# Nanobody substitutions at the surface of a nucleotidyl transferase domain

The nanobody covers a surface formed by a short helix, neighbouring strands and the loops around them. The target is a polymerase nucleotidyl transferase domain-containing protein from Caenispirillum salinarum. All structures and outcomes here are computed from models of the interface, not measured.

Target sequence: MDVVRERQVAARRARAVAAARAIAAEHAALGIETWVFGSLVSGRFGVASDLDLAVRCPHARKYAIESRAQEIAGDIPVEIAYLDELREPWTSRILSEMVDAASLR

Starting nanobody: QVQLQESGGGLVQAGGSLRLSCAASGSISDANIVGWYRQAPGKQREFVAISLSGGPLYAGSVKGRFTISRDNAKNTVYLQMNSLEPEDTAVYYCNVREDGVAYWGQGTQVTVSA

Backbone model:
Amino acid sequence: MDVVRERQVAARRARAVAAARAIAAEHAALGIETWVFGSLVSGRFGVASDLDLAVRCPHARKYAIESRAQEIAGDIPVEIAYLDELREPWTSRILSEMVDAASLR
Amino acid sequence: QVQLQESGGGLVQAGGSLRLSCAASGSISDANIVGWYRQAPGKQREFVAISLSGGPLYAGSVKGRFTISRDNAKNTVYLQMNSLEPEDTAVYYCNVREDGVAYWGQGTQVTVSA
């Protein structure tokens, strides 16, 4: 049923937006910059979409931030791109589209 | 809607310097992500420099030679390009993101002769 699927996608997107904001807030308290990119920004967030985050963080914190971000996002898989480790063409794509979590609607 | 106009491009000998400017029609603040990208003939547009709240980020090929800066009072973004190489030849584009929306200039040509 298309209406039921649309409601499920909208609810899932709302959870993803809330998670992105919560993750960004926790990261900010640690001095870690966090941005959002991918389907959540483009408007194509669906039932199989990941929560795509770009971060600038010290190498030593990677495991902890990945683990905590996934706890906050629940069943929505979190993908983290580390800005200091990106390679083309990913660097140009991510940097040109990423936004603050606060600008998500 | 923000309009962006790049200037300062031109022809320069290898080893020379140029300063690109990008004038924005609206206010820009530290909350705006601003950056420079370039596209050489036959290639995809690539990242050059971006100004983030925690400091600038540069493409490896330009690090140490290029400096991004901004003057928010003048609504202008700059790219200082030193020690230019023929491989830097491209159309350079300014990019500003405001409230989740990306704005692009029309570009300025930079040509570095051997």

Numbering is sequential along each chain, not by an antibody scheme. Initially, the binder's framework residues Tyr37, Phe47 and Trp104 lie against the target helix around Leu95 and Ser96. CDR2 reaches target Glu33, Trp35, Arg56, Leu83 and Met98, while CDR1 also meets Trp35 and CDR3 hydrogen-bonds to backbone at the helix end.

## 1. S53E + R97K

This design scores above the starting nanobody, and both substitutions are carried forward. In CDR3, Lys97 keeps arginine's hydrogen bonds to the backbone of target Leu95, Ser96 and Met98, and adds packing against Met98. A positive side chain generally suits the exposed carbonyls at a helix end. In CDR2, Glu53 gives up serine's hydrogen bond to target Glu33, so lysine is the likelier, though unproven, source of the gain.

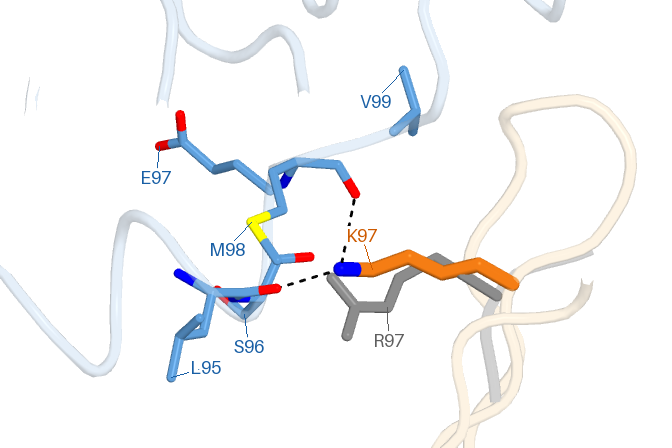
R97K beside target Leu95 through Val99, with the old side chain gray, the new one orange and target residues blue. The close-ups each come from a single predicted structure, whose polar contacts are dashed; the text goes by what most predictions agree on, which may be fewer bonds.

## 2. G55Y + L57Y

Computed binding drops sharply from the best design so far. In CDR2, the backbone of Gly55 had hydrogen-bonded to target Arg56, and Leu57 had rested against target Arg56 and Leu83. The variant has no reliable placement, so crowding by the two rings is only a possibility.

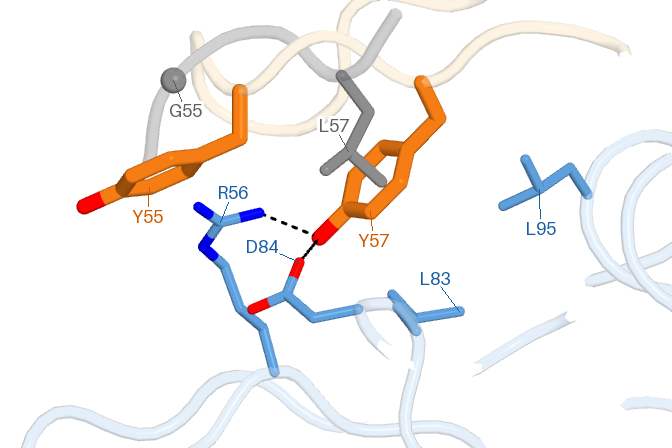
G55Y + L57Y with target Arg56, Leu83, Asp84 and Leu95.

## 3. L52M + K97S

The pair scores far below the best design so far. CDR2 Leu52 had packed against target Trp35 and Met98, and binder Lys97 had bonded to the helix end. Serine is probably too short for that role, but the binder's position is too uncertain to assign the loss.

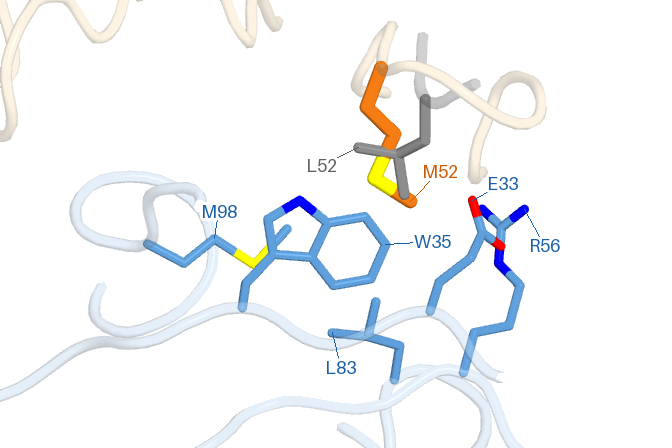
L52M with target Glu33, Trp35, Arg56, Leu83 and Met98.

## 4. L57W + G100H

Computed binding goes down steeply, despite new contacts. Binder Trp57 leaves target Arg56, keeps Leu83 and reaches Asp84 and Leu95. In CDR3, His100 packs against target Val99 and Ser103, which glycine only grazed, and bonds to the Ser103 backbone. However, binder Leu52 and Lys97 lose their packing and hydrogen bond, respectively, with target Met98, and binder Gly54 loses its bond to target Arg56. The added bulk may displace established contacts.

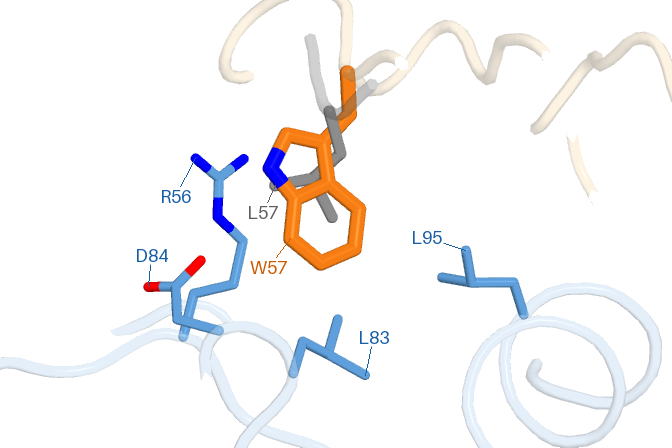
L57W with target Arg56, Leu83, Asp84 and Leu95.

## 5. G55Y + P56D

This design falls far below the best design so far. The binder adopts another pose, in which Tyr55 bonds to target Glu88 and packs against Thr91, replacing glycine's bond to target Arg56. Binder Asp56 finds no lasting partner, where proline had brushed that arginine. Replacing both glycine and proline may reshape the CDR2 turn.

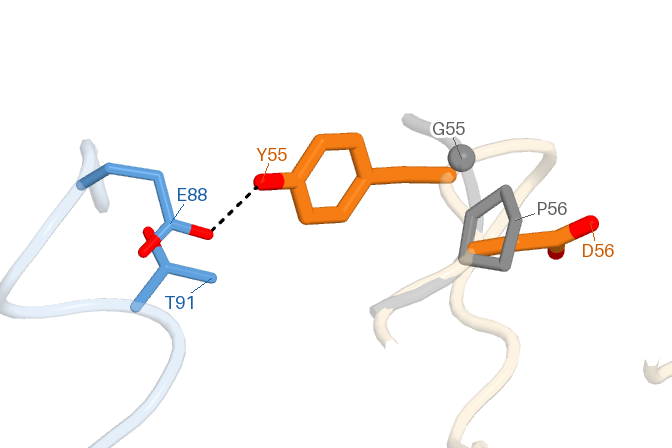
G55Y + P56D with target Glu88 and Thr91, the earlier binder overlaid.

## 6. K97R + D99G

A large fall in computed binding follows. The binder shifts, and its Arg97 lies against target Trp35 and Met98 without lysine's backbone bonds. CDR3 position 99 trades a faint contact with target Ser103 for one with Glu33. Arginine made those bonds in the starting nanobody, so glycine's flexibility or the combination may be responsible.

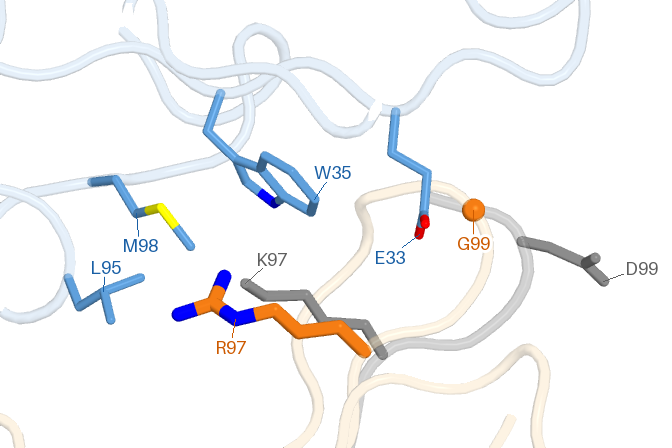
K97R + D99G with target Glu33, Trp35, Leu95 and Met98, the earlier binder overlaid.

## 7. L57I + G100L

The design scores below the best design so far. Binder Ile57 retains leucine's packing against target Arg56 and Leu83, and Leu100 fills space beside target Val99 and Ser103. As in design 4, binder Gly54 loses its bond to target Arg56, although the contacts do not show which substitution causes this.

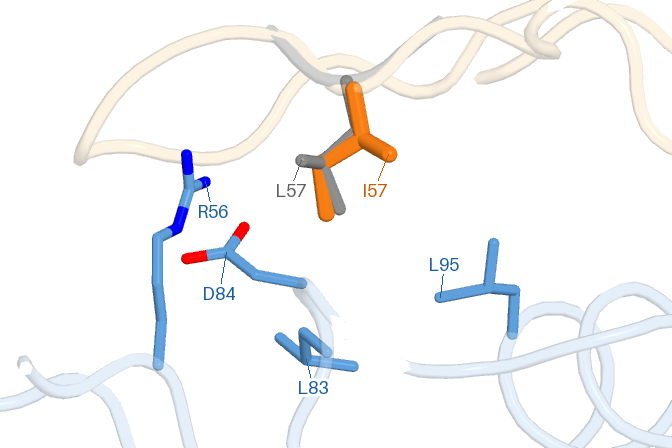
L57I with target Arg56, Leu83, Asp84 and Leu95.

## 8. E53S + A102I

Computed binding goes up, and this becomes the best design so far. Restored binder Ser53 hydrogen-bonds to target Glu33 through side chain and backbone, removing a pairing of like charges. In CDR3, Ile102 packs against target Glu97 and Val99, where alanine had no consistent contact. Either could contribute. Target Arg56 now bonds to the backbone of binder Pro56 instead of Gly54, and binder Lys97 loses its bond to target Ser96.

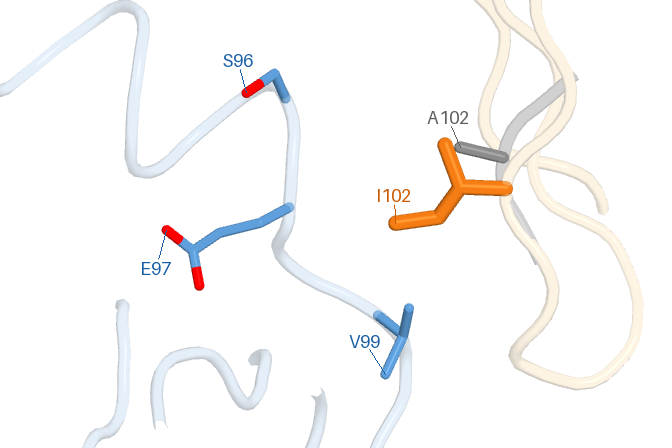
A102I with target Ser96, Glu97 and Val99.

## 9. L52K

The score is essentially level with the best design so far, and leucine stays. Binder Lys52 abandons the hydrophobic patch of target Trp35 and Met98 and forms a salt bridge with target Glu66 in a different pose. The tie therefore does not show that the original patch accepts a charge.

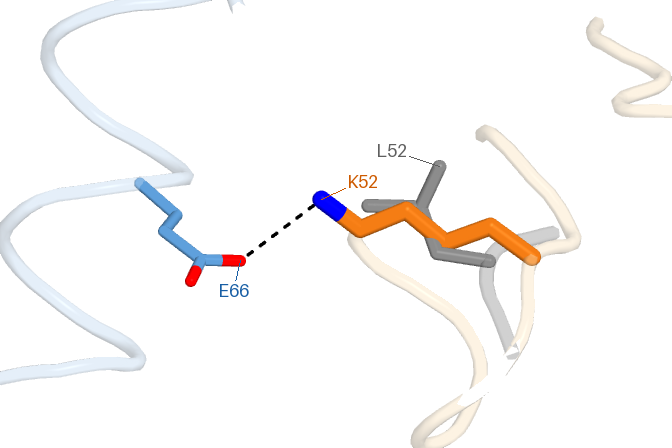
L52K with target Glu66, the earlier binder overlaid.

## 10. L57F

Computed binding hardly moves, and the substitution is not kept. Binder Leu57, by now resting on target Leu95, gives way to a ring that also reaches target Arg56 and Leu83. Binder Leu52 loses target Met98, which may offset the gain. An aromatic ring is evidently tolerated here in the model.

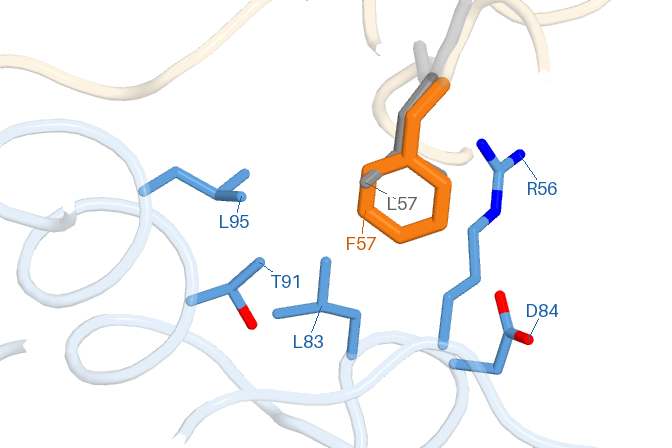
L57F with target Arg56, Leu83, Asp84, Thr91 and Leu95.

## 11. L52F

This single substitution scores far below the best design so far. Binder Phe52 keeps leucine's contacts with target Trp35 and Met98 and adds Arg56, but the backbones of binder Gly55 and Pro56 both lose their bonds to that arginine. The ring appears to crowd out those polar contacts.

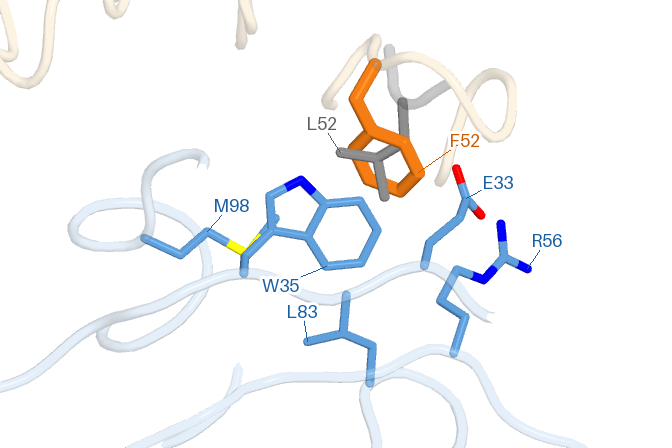
L52F with target Glu33, Trp35, Arg56, Leu83 and Met98.

## 12. G55F + G100N

Computed binding goes down markedly, and no dependable pose emerges. Binder Gly55 had bonded to target Arg56, while Gly100 lay lightly against target Val99 and Ser103. Glycine permits backbone shapes that other residues resist, which may matter in either loop.

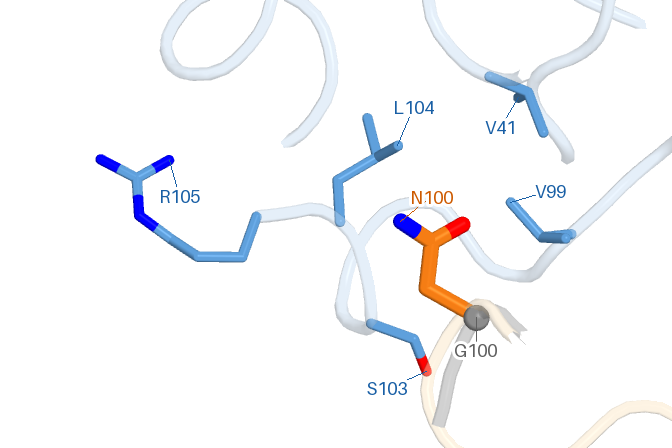
G100N with target Val41, Val99, Ser103, Leu104 and Arg105.

## 13. I33A

The design scores above the best design so far and replaces it. In CDR1, Ile33 had only skimmed target Trp35, Met98 and Asp100, whereas Ala33 packs against Trp35. Binder Lys97 regains its bond to target Ser96, although binder Ile50 and Leu52 lose target Leu95 and Met98, respectively. The smaller side chain probably lets the binder settle more closely against the tryptophan.

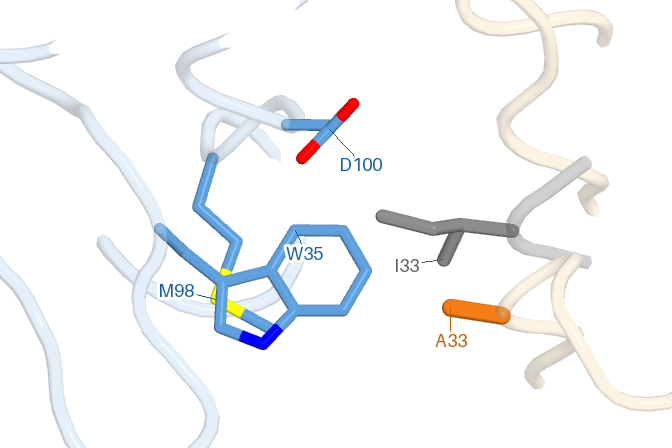
I33A with target Trp35, Met98 and Asp100.

## 14. L52N + I102P

These substitutions score far below the best design so far and leave the pose unresolved. Binder Leu52 had covered target Trp35, and Ile102 had covered target Glu97 and Val99. Asparagine is polar and proline restricts the backbone, so either could disturb that packing.

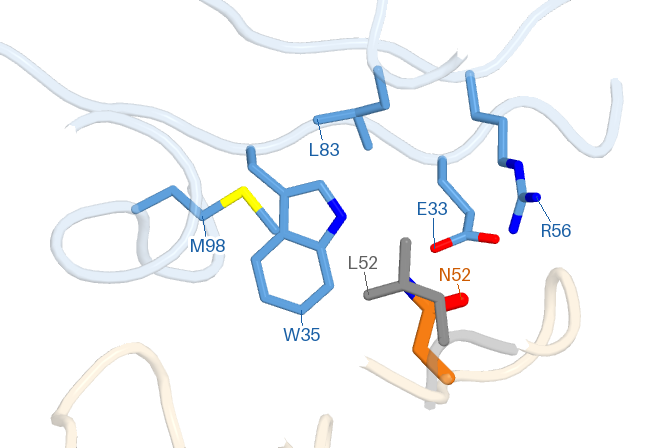
L52N, overlaid on the earlier design, with target Glu33, Trp35, Arg56, Leu83 and Met98.

## 15. L52A + D99K

Here computed binding declines heavily. Binder Ala52 only grazes target Glu33, Trp35 and Arg56, and neighbouring Ser53 loses its bond to target Glu33. Binder Lys99, like aspartate, makes only slight contact with target Ser103. The lost packing on Trp35 is a plausible cause, though the charge reversal may contribute.

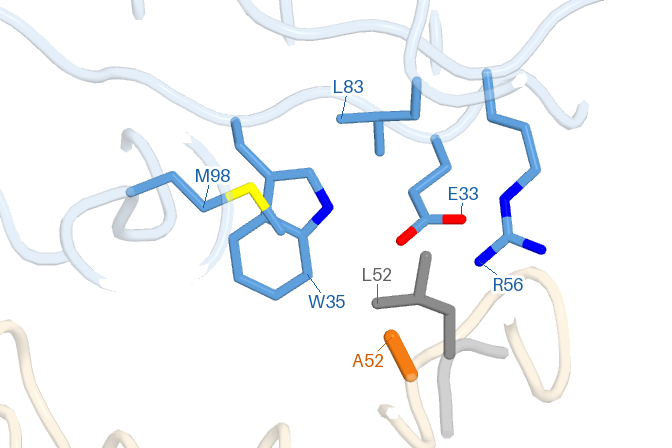
L52A with target Glu33, Trp35, Arg56, Leu83 and Met98.

## 16. A33W + K97R

The result lies far below the best design so far, with no trustworthy pose. Binder Ala33 had fitted against target Trp35, and Lys97 had bonded to the helix end. Tryptophan may be too large for position 33, consistent with design 13, but arginine's effect is not separated.

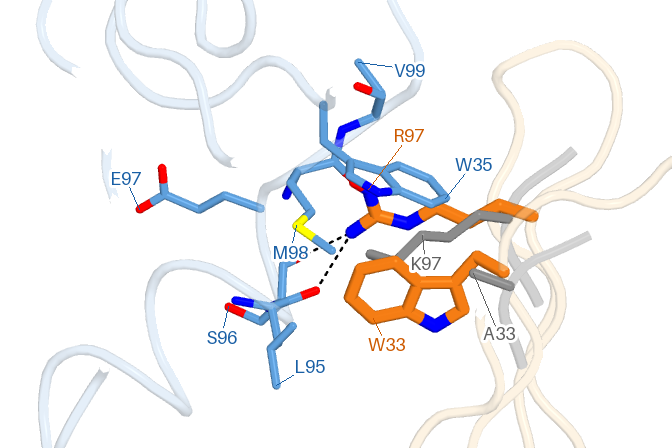
A33W + K97R with target Trp35 and Leu95 through Val99.

## The final design and what the predictions favor

Design 13 is the best overall. It differs from the starting nanobody by I33A + R97K + A102I, scores far above it and has a confidently predicted interface.

Final nanobody: QVQLQESGGGLVQAGGSLRLSCAASGSISDANAVGWYRQAPGKQREFVAISLSGGPLYAGSVKGRFTISRDNAKNTVYLQMNSLEPEDTAVYYCNVKEDGVIYWGQGTQVTVSA

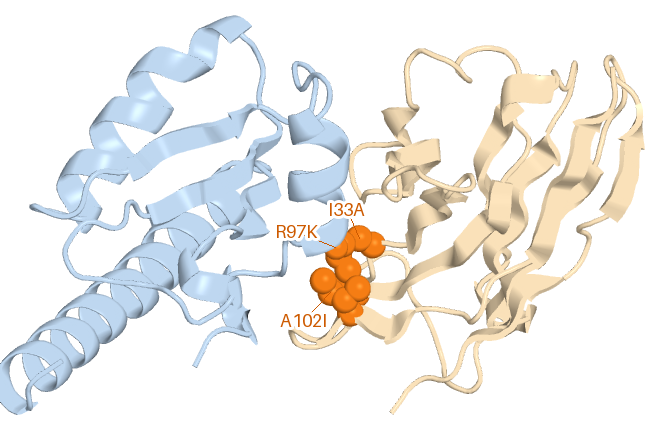
The final complex, target pale blue and binder pale orange, with side chains that differ from the start as orange spheres.

The predictions favor an aromatic framework face, with binder Tyr37, Phe47 and Trp104 on the target helix, although these positions are never varied. At binder position 97 they favor a long, positive side chain, lysine in the best designs, bonding to the backbone of target Leu95, Ser96 and Met98.

Against target Trp35, the models prefer small Ala33 and medium-sized, hydrophobic Leu52 on the binder. Ser53 offers target Glu33 a hydrogen bond, the Gly55–Pro56 backbone engages target Arg56, and Leu57 covers Arg56 and Leu83. Hydrophobic Ile102 extends the interface over target Glu97 and Val99.

The clearest substitution to avoid is phenylalanine at binder position 52. Rings at 55, tryptophan at 33 and replacements of Asp99 or Gly100 also accompany lower computed binding, though only in pairs. Extra packing is not favored when it costs the binder's hydrogen bonds to target Arg56.